Designing a minibinder against a CoA-binding protein

The target is a CoA-binding protein from Actinomycetota.

Target sequence: MLDLVKDKRIKVAIIGATNNSSKYGYKIYKNLLSKGYSVTPINPKETIIEGIETIPSVLEMSSKPNIIDFVVPPSIALSEAKLLEENGYNNFWFQPGSESDALIKYLENTNLNYVINQCIMVETESVK

Starting binder sequence: GEEEALAEFLSTFGIDSEEEFEEAAEEREEDIVDYLDYYEDPELLRFVAKNSPRVYNLYLRRRQ

Predicted structure:
Amino acid sequence: MLDLVKDKRIKVAIIGATNNSSKYGYKIYKNLLSKGYSVTPINPKETIIEGIETIPSVLEMSSKPNIIDFVVPPSIALSEAKLLEENGYNNFWFQPGSESDALIKYLENTNLNYVINQCIMVETESVK
Amino acid sequence: GEEEALAEFLSTFGIDSEEEFEEAAEEREEDIVDYLDYYEDPELLRFVAKNSPRVYNLYLRRRQ
């Protein structure tokens, strides 16, 4: 997973991207965009973030993302992870604050590629 | 579907049945409110309004 973010041509879906500039989801979205990543904001509630249309669910994307970044409360991260795993998605990155004991127990019983306890903004800081 | 959304909701919070919801929800009110606020699923909102008016009122207050 950490090697995958070294290629700036990857598609990143951000579950929890938002217009609220005080929120982690906004900061991650803007940070990855400023680094040149292809970023798709996923939010079932907000329809436009800084002039870009959101997509309500990863399942509605026209092409499959290479990495799915979860920046949502823990119960939502768990629910979305289960849904996406059932639909054949992989490569899940859970931001600090999105993890829970329930999520970790779930992940241990899957074959998913996943990252926990690491911020994607930090791990992409050195990518050229 | 609507049945799938309710089943996933209950499963996510480790709630085995609709009858157990109000008691189980007491321990996890903030997590449930976060979930309801994110999805805003009308079926879940109707279910919570019926089965735990207290949690539903917390949801309404959060939105203000």

Nothing here was measured in an experiment: the structures and the effects on binding are all computational predictions.

1. Q: What happens when the starting binder is edited from Y to R at position 38, in its second helix?

A: Predicted binding is weaker. The binder's Y38 rests against the target's P44 and V72, both in loops, and against I76 in a helix. With arginine there, the binder can no longer be placed on the target with confidence. A broad aromatic ring probably suits this nonpolar patch better than a flexible, charged side chain does. The starting sequence remains the working design.

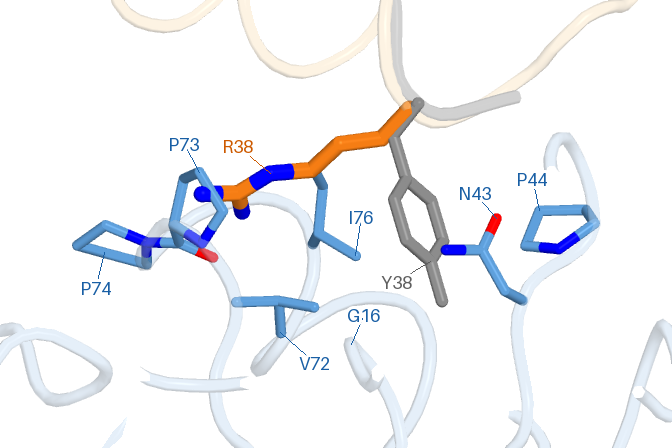
Y to R at position 38, overlaid on the earlier design's pose near the target's P44, V72 and I76, with the old side chain gray, the new one orange and target residues blue. Only one of the repeated predictions is pictured each time, with dashes for its possible hydrogen bonds; some don't hold up in repeat predictions, and the text doesn't count them.

2. Q: How does the binder respond to D to E at position 37 together with E to D at position 40?

A: Predicted binding is about the same. The binder's D37, in the second helix, and E40, in the following loop, each form a salt bridge with the target's K45. Both bridges disappear in the variant, although E37 retains the backbone hydrogen bond and D40 still lies against the lysine. This suggests that the exact charge pairing matters little. Neither edit is kept.

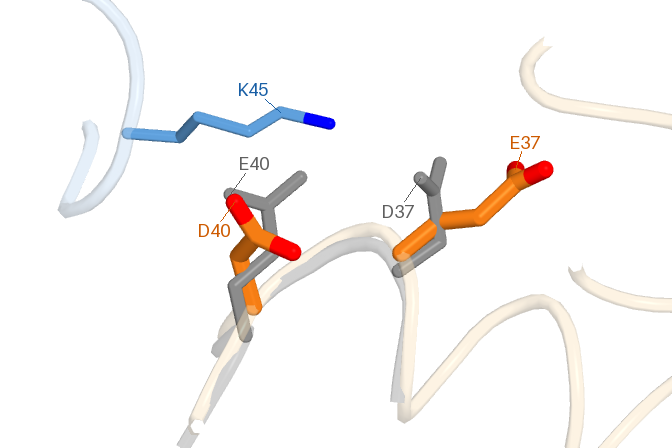
D to E at position 37 and E to D at position 40, beside the target's K45.

3. Q: What does Y to H at position 39, in the second helix, do?

A: This edit is expected to reduce affinity. The binder's Y39 lies against I76 and E80 of the target helix and forms a hydrogen bond to E80. The histidine variant has no reliable binding arrangement. Histidine is aromatic too, but its smaller, more polar ring may be unable to cover the isoleucine while reaching the glutamate. Y39 stays.

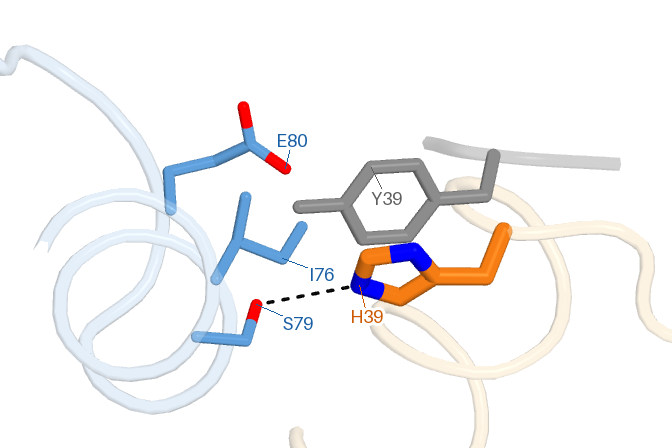
Y to H at position 39, with the target's I76, S79 and E80.

4. Q: How does a variant with D to E at position 31 and Y to E at position 38 fare?

A: It comes out behind in the prediction. In the working design, D31 in the second helix only grazes the target's S75, while Y38 covers the target's P44, V72 and I76. The variant's position on the target is uncertain. Putting a charge on that nonpolar patch is a plausible cause, as with arginine earlier, but the effects of the two edits cannot be separated. Both are dropped.

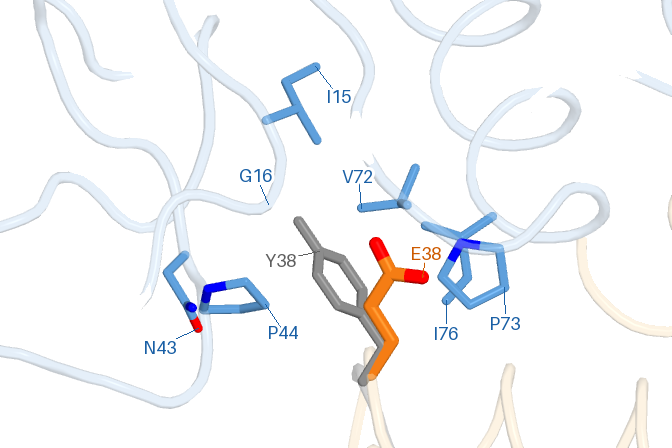
Y to E at position 38, overlaid on the earlier design's pose near the target's P44, V72 and I76.

5. Q: What follows from E to G at position 27, in the second helix?

A: The prediction hardly moves. Neither the glutamate nor the glycine makes a lasting contact with the target. Glycine tends to destabilize helices, but no such cost is evident in this outcome. The working design keeps E27.

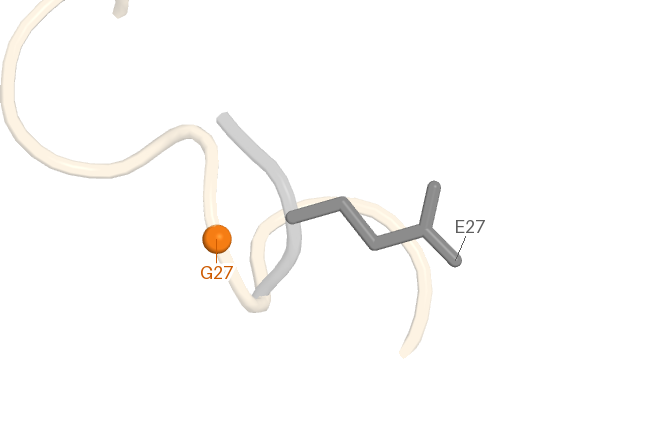
E to G at position 27, with no target residue near enough to be drawn.

6. Q: What about A to D at position 5, in the first helix?

A: Expected affinity is essentially unchanged. The binder's residue 5 has no consistent contact with the target in either form, so the added charge has no obvious partner to attract or repel. The edit is not carried forward.

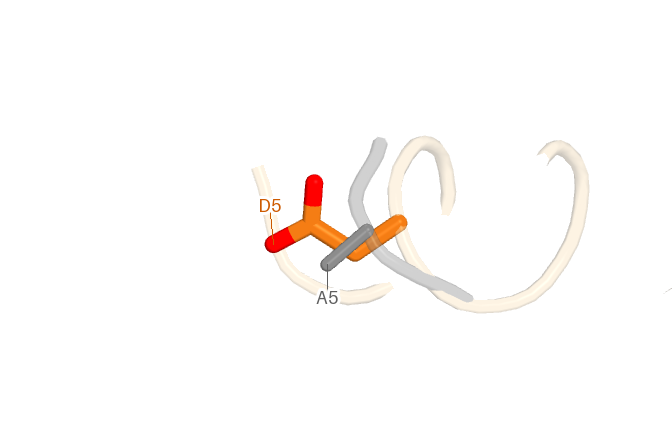
A to D at position 5, with no target residue close enough to show.

7. Q: What is the effect of Y to N at position 39?

A: Predicted binding is weaker. The binder gives up the tyrosine that touches the target's I76 and hydrogen-bonds to its E80, and no dependable pose emerges. Asparagine can form hydrogen bonds, but it is much shorter and offers little nonpolar surface, which may explain the result. The working design is unchanged.

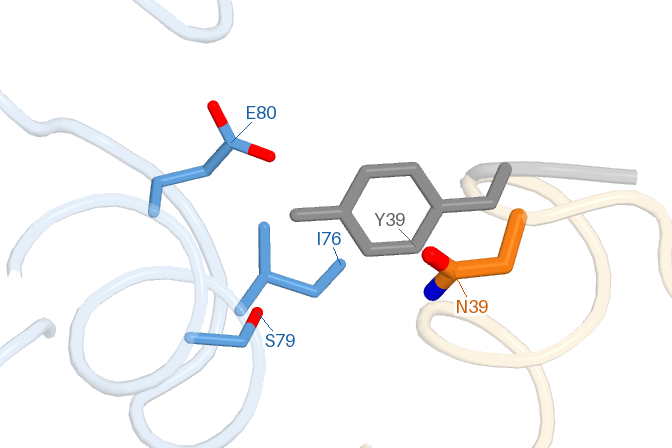
Y to N at position 39, near the target's I76, S79 and E80.

8. Q: And Y to R at position 39?

A: The variant falls behind in the prediction. Arginine could in principle pair with the target's E80, yet the model cannot settle on how this binder sits. Taken with histidine and asparagine, the result suggests that a polar partner for E80 is not enough, and that tyrosine's large ring against the target's I76 also matters. Y39 is retained.

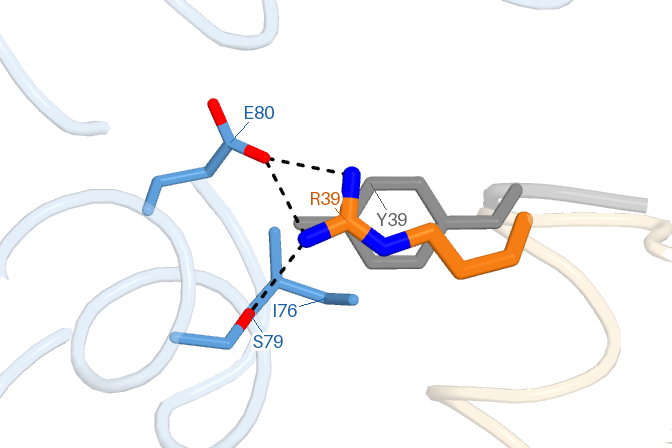
Y to R at position 39, alongside the target's I76, S79 and E80.

9. Q: What comes of T to V at position 12, in the first helix?

A: The edit is expected to enhance affinity. The binder's T12 touches the target's S75, whereas V12 also reaches L78 and S79 on the same target helix. Valine has nearly the shape of threonine, with a methyl in place of the hydroxyl, and so probably makes a better neighbor for the leucine. Other contacts appear as well: the binder's E8 forms a salt bridge with the target's K82, the binder's S11 hydrogen-bonds to that lysine, and its Y39 settles against the target's S79. This variant becomes the working design.

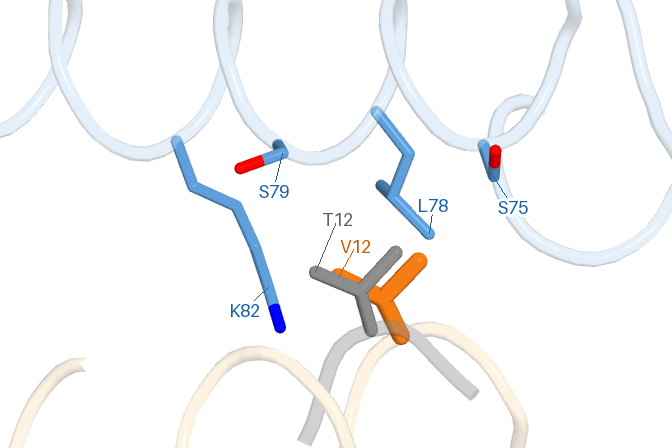
T to V at position 12, with the target's S75, L78, S79 and K82.

10. Q: How does the binder do with E to Y at position 40 and R to W at position 63?

A: Predicted binding is much weaker. Beforehand, the binder's loop residue E40 forms a salt bridge with the target's K45, and R63, in the binder's fourth helix, holds a like charge near that lysine. With both replaced, the binder's placement becomes doubtful. Losing the bridge seems an insufficient explanation, since the second variant lost it without a clear cost. The bulky rings may be hard to accommodate, but neither edit can be singled out. Both are discarded.

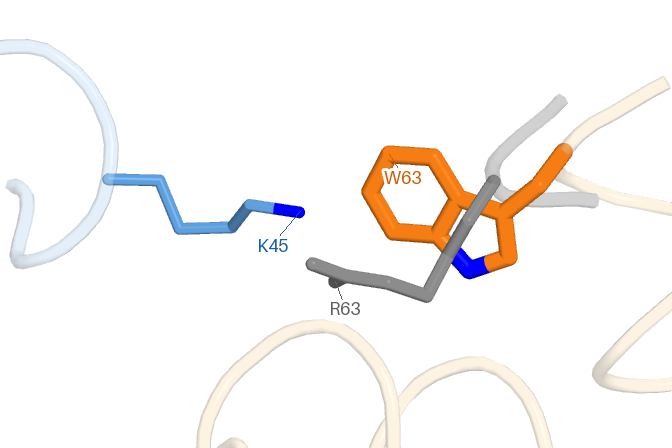
R to W at position 63, near the target's K45.

11. Q: What does E to L at position 8, in the first helix, bring?

A: This variant comes out ahead in the prediction. The binder's E8 forms a salt bridge with the target's K82, and L8 instead nestles against that residue. Lysine has a long hydrocarbon stem beneath its charged tip, and covering it may be worth more than a salt bridge that competes with water. Leucine also favors helices. L8 joins V12 in the working design.

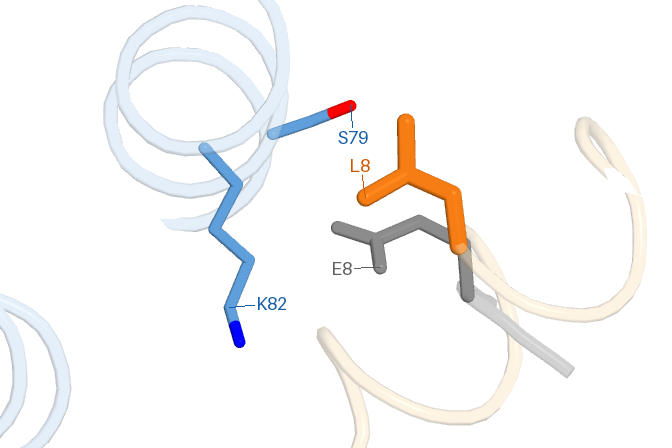
E to L at position 8, beside the target's S79 and K82.

12. Q: What happens with S to D at position 11, also in the first helix?

A: Predicted binding stays about level. The hydrogen bond from the binder's S11 to the target's K82 gives way to a salt bridge from D11, and the binder's R63 no longer sits near the target's K45. Both changes look favorable electrostatically, but the cost of stripping water from charged groups may offset them. S11 stays.

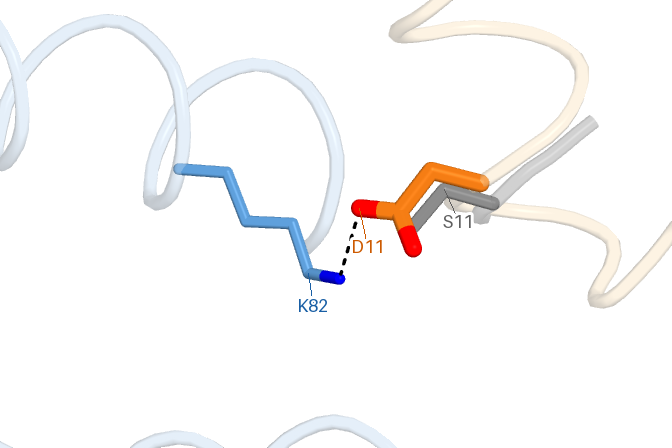
S to D at position 11, next to the target's K82.

13. Q: How does A to D at position 5 behave now that the binder carries L8 and V12?

A: Again there is no clear change in expected affinity. Position 5 still makes no lasting contact with the target. The hydrogen bond between the binder's Y39 and the target's S79 is lost, apparently at little cost. The working design keeps A5.

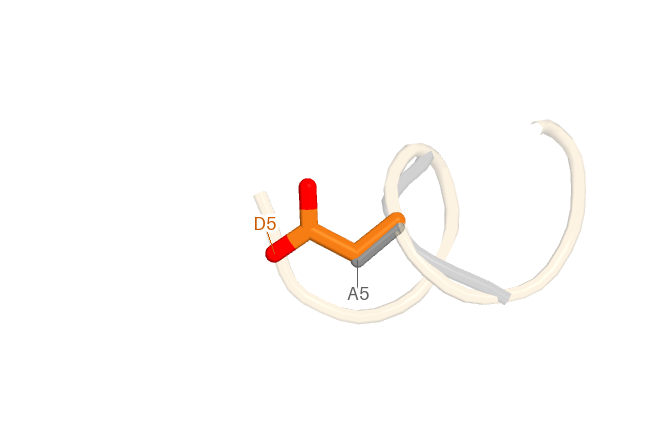
A to D at position 5, with no target residue within drawing range.

14. Q: What is the result of E to A at position 2 together with L to I at position 45?

A: Predicted binding is stronger. The binder's position 2 lies in its first helix and its position 45 in the third, and neither touches the target consistently before or after. The contacts therefore do not explain the gain. An effect on the binder's own fold is possible, and neither edit can be credited alone. Both enter the working design.

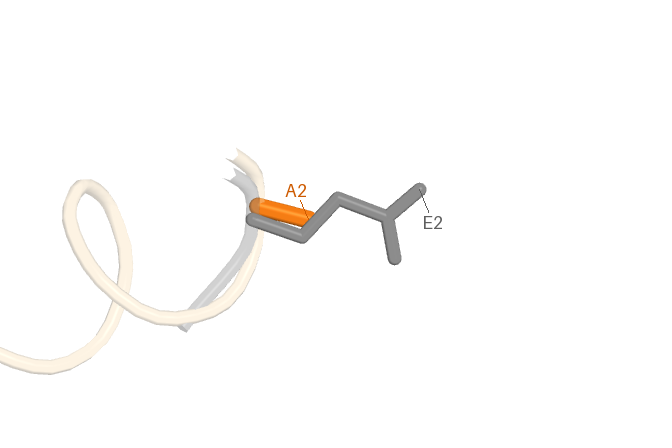
E to A at position 2, with no target residue near enough to appear.

15. Q: What does L to E at position 8 do in this working design?

A: It is expected to reduce affinity sharply. L8 lies against the target's K82, while the restored glutamate only brushes S79 and K82 and does not recover its earlier salt bridge. The binder's Y39 also loses its packing and hydrogen bond with the target's S79. This agrees with the eleventh variant and suggests that leucine helps seat the binder along the target helix. L8 is retained.

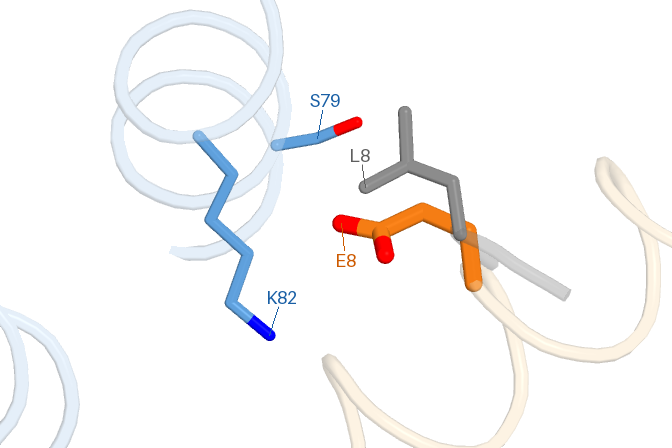
L to E at position 8, with the target's S79 and K82.

16. Q: What about E to G at position 40 combined with E to V at position 43?

A: The variant is roughly even with the working design in the prediction. The binder's E40 rests on the target's K45, which G40 scarcely reaches, and position 43, in the third helix, has no regular target contact either way. The binder's Y35 gains contact with the target's I76, while its Y39 picks up the target's P44 and stops packing against S79. These shifts may balance out, and the E40 side chain appears dispensable here. Neither edit is kept.

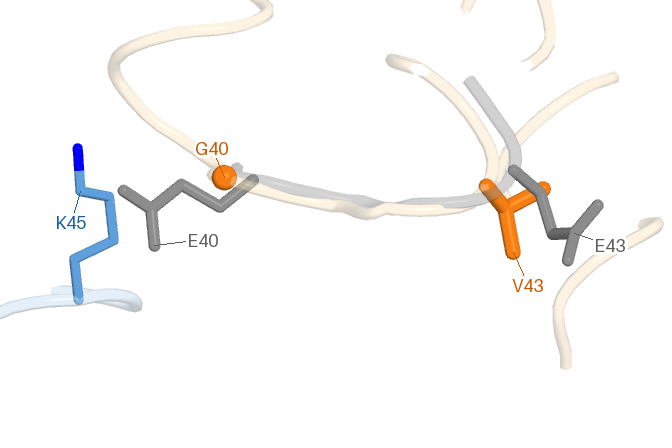
E to G at position 40 and E to V at position 43, with the target's K45.

The best design overall is the fourteenth variant, which carries E to A at position 2, E to L at position 8, T to V at position 12 and L to I at position 45. Its predicted binding is much stronger than that of the starting binder, and its interface is modelled with confidence.

Final binder sequence: GAEEALALFLSVFGIDSEEEFEEAAEEREEDIVDYLDYYEDPELIRFVAKNSPRVYNLYLRRRQ

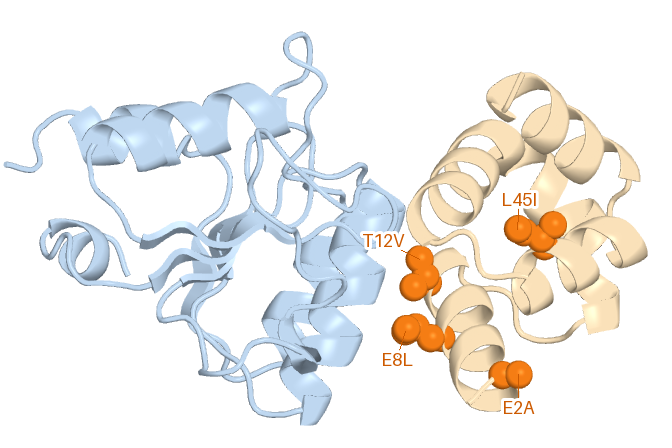
The whole final complex, with the target pale blue, the binder pale orange and the side chains that differ from the start shown as orange spheres.

So what does this target want from a binder? The predictions favor close packing along the target helix from S75 to K82 and on the loops beside it. From the binder's first helix, they favor nonpolar side chains: leucine at position 8 against the target's K82, and valine at position 12 against the target's S75, L78 and S79. Position 11 can meet K82 with either serine or aspartate.

From the binder's second helix, they favor tyrosine at position 38, over the target's P44, V72 and I76, and at position 39, spanning the target's I76, S79 and E80. The binder's F13, D31, D34 and Y35 also contact the target around P73, S75 and S79, and its D37 and E40 meet the target's K45, though none of these was edited alone. The binder's A2 and I45 are favored as a pair, for reasons the contacts do not reveal.

The predictions argue against a charged residue at binder position 38, histidine, asparagine or arginine at 39, glutamate at 8, and large aromatic rings at 40 and 63 together. Salt bridges to the target's K45 and K82 appear to count for less than well-fitted nonpolar contact.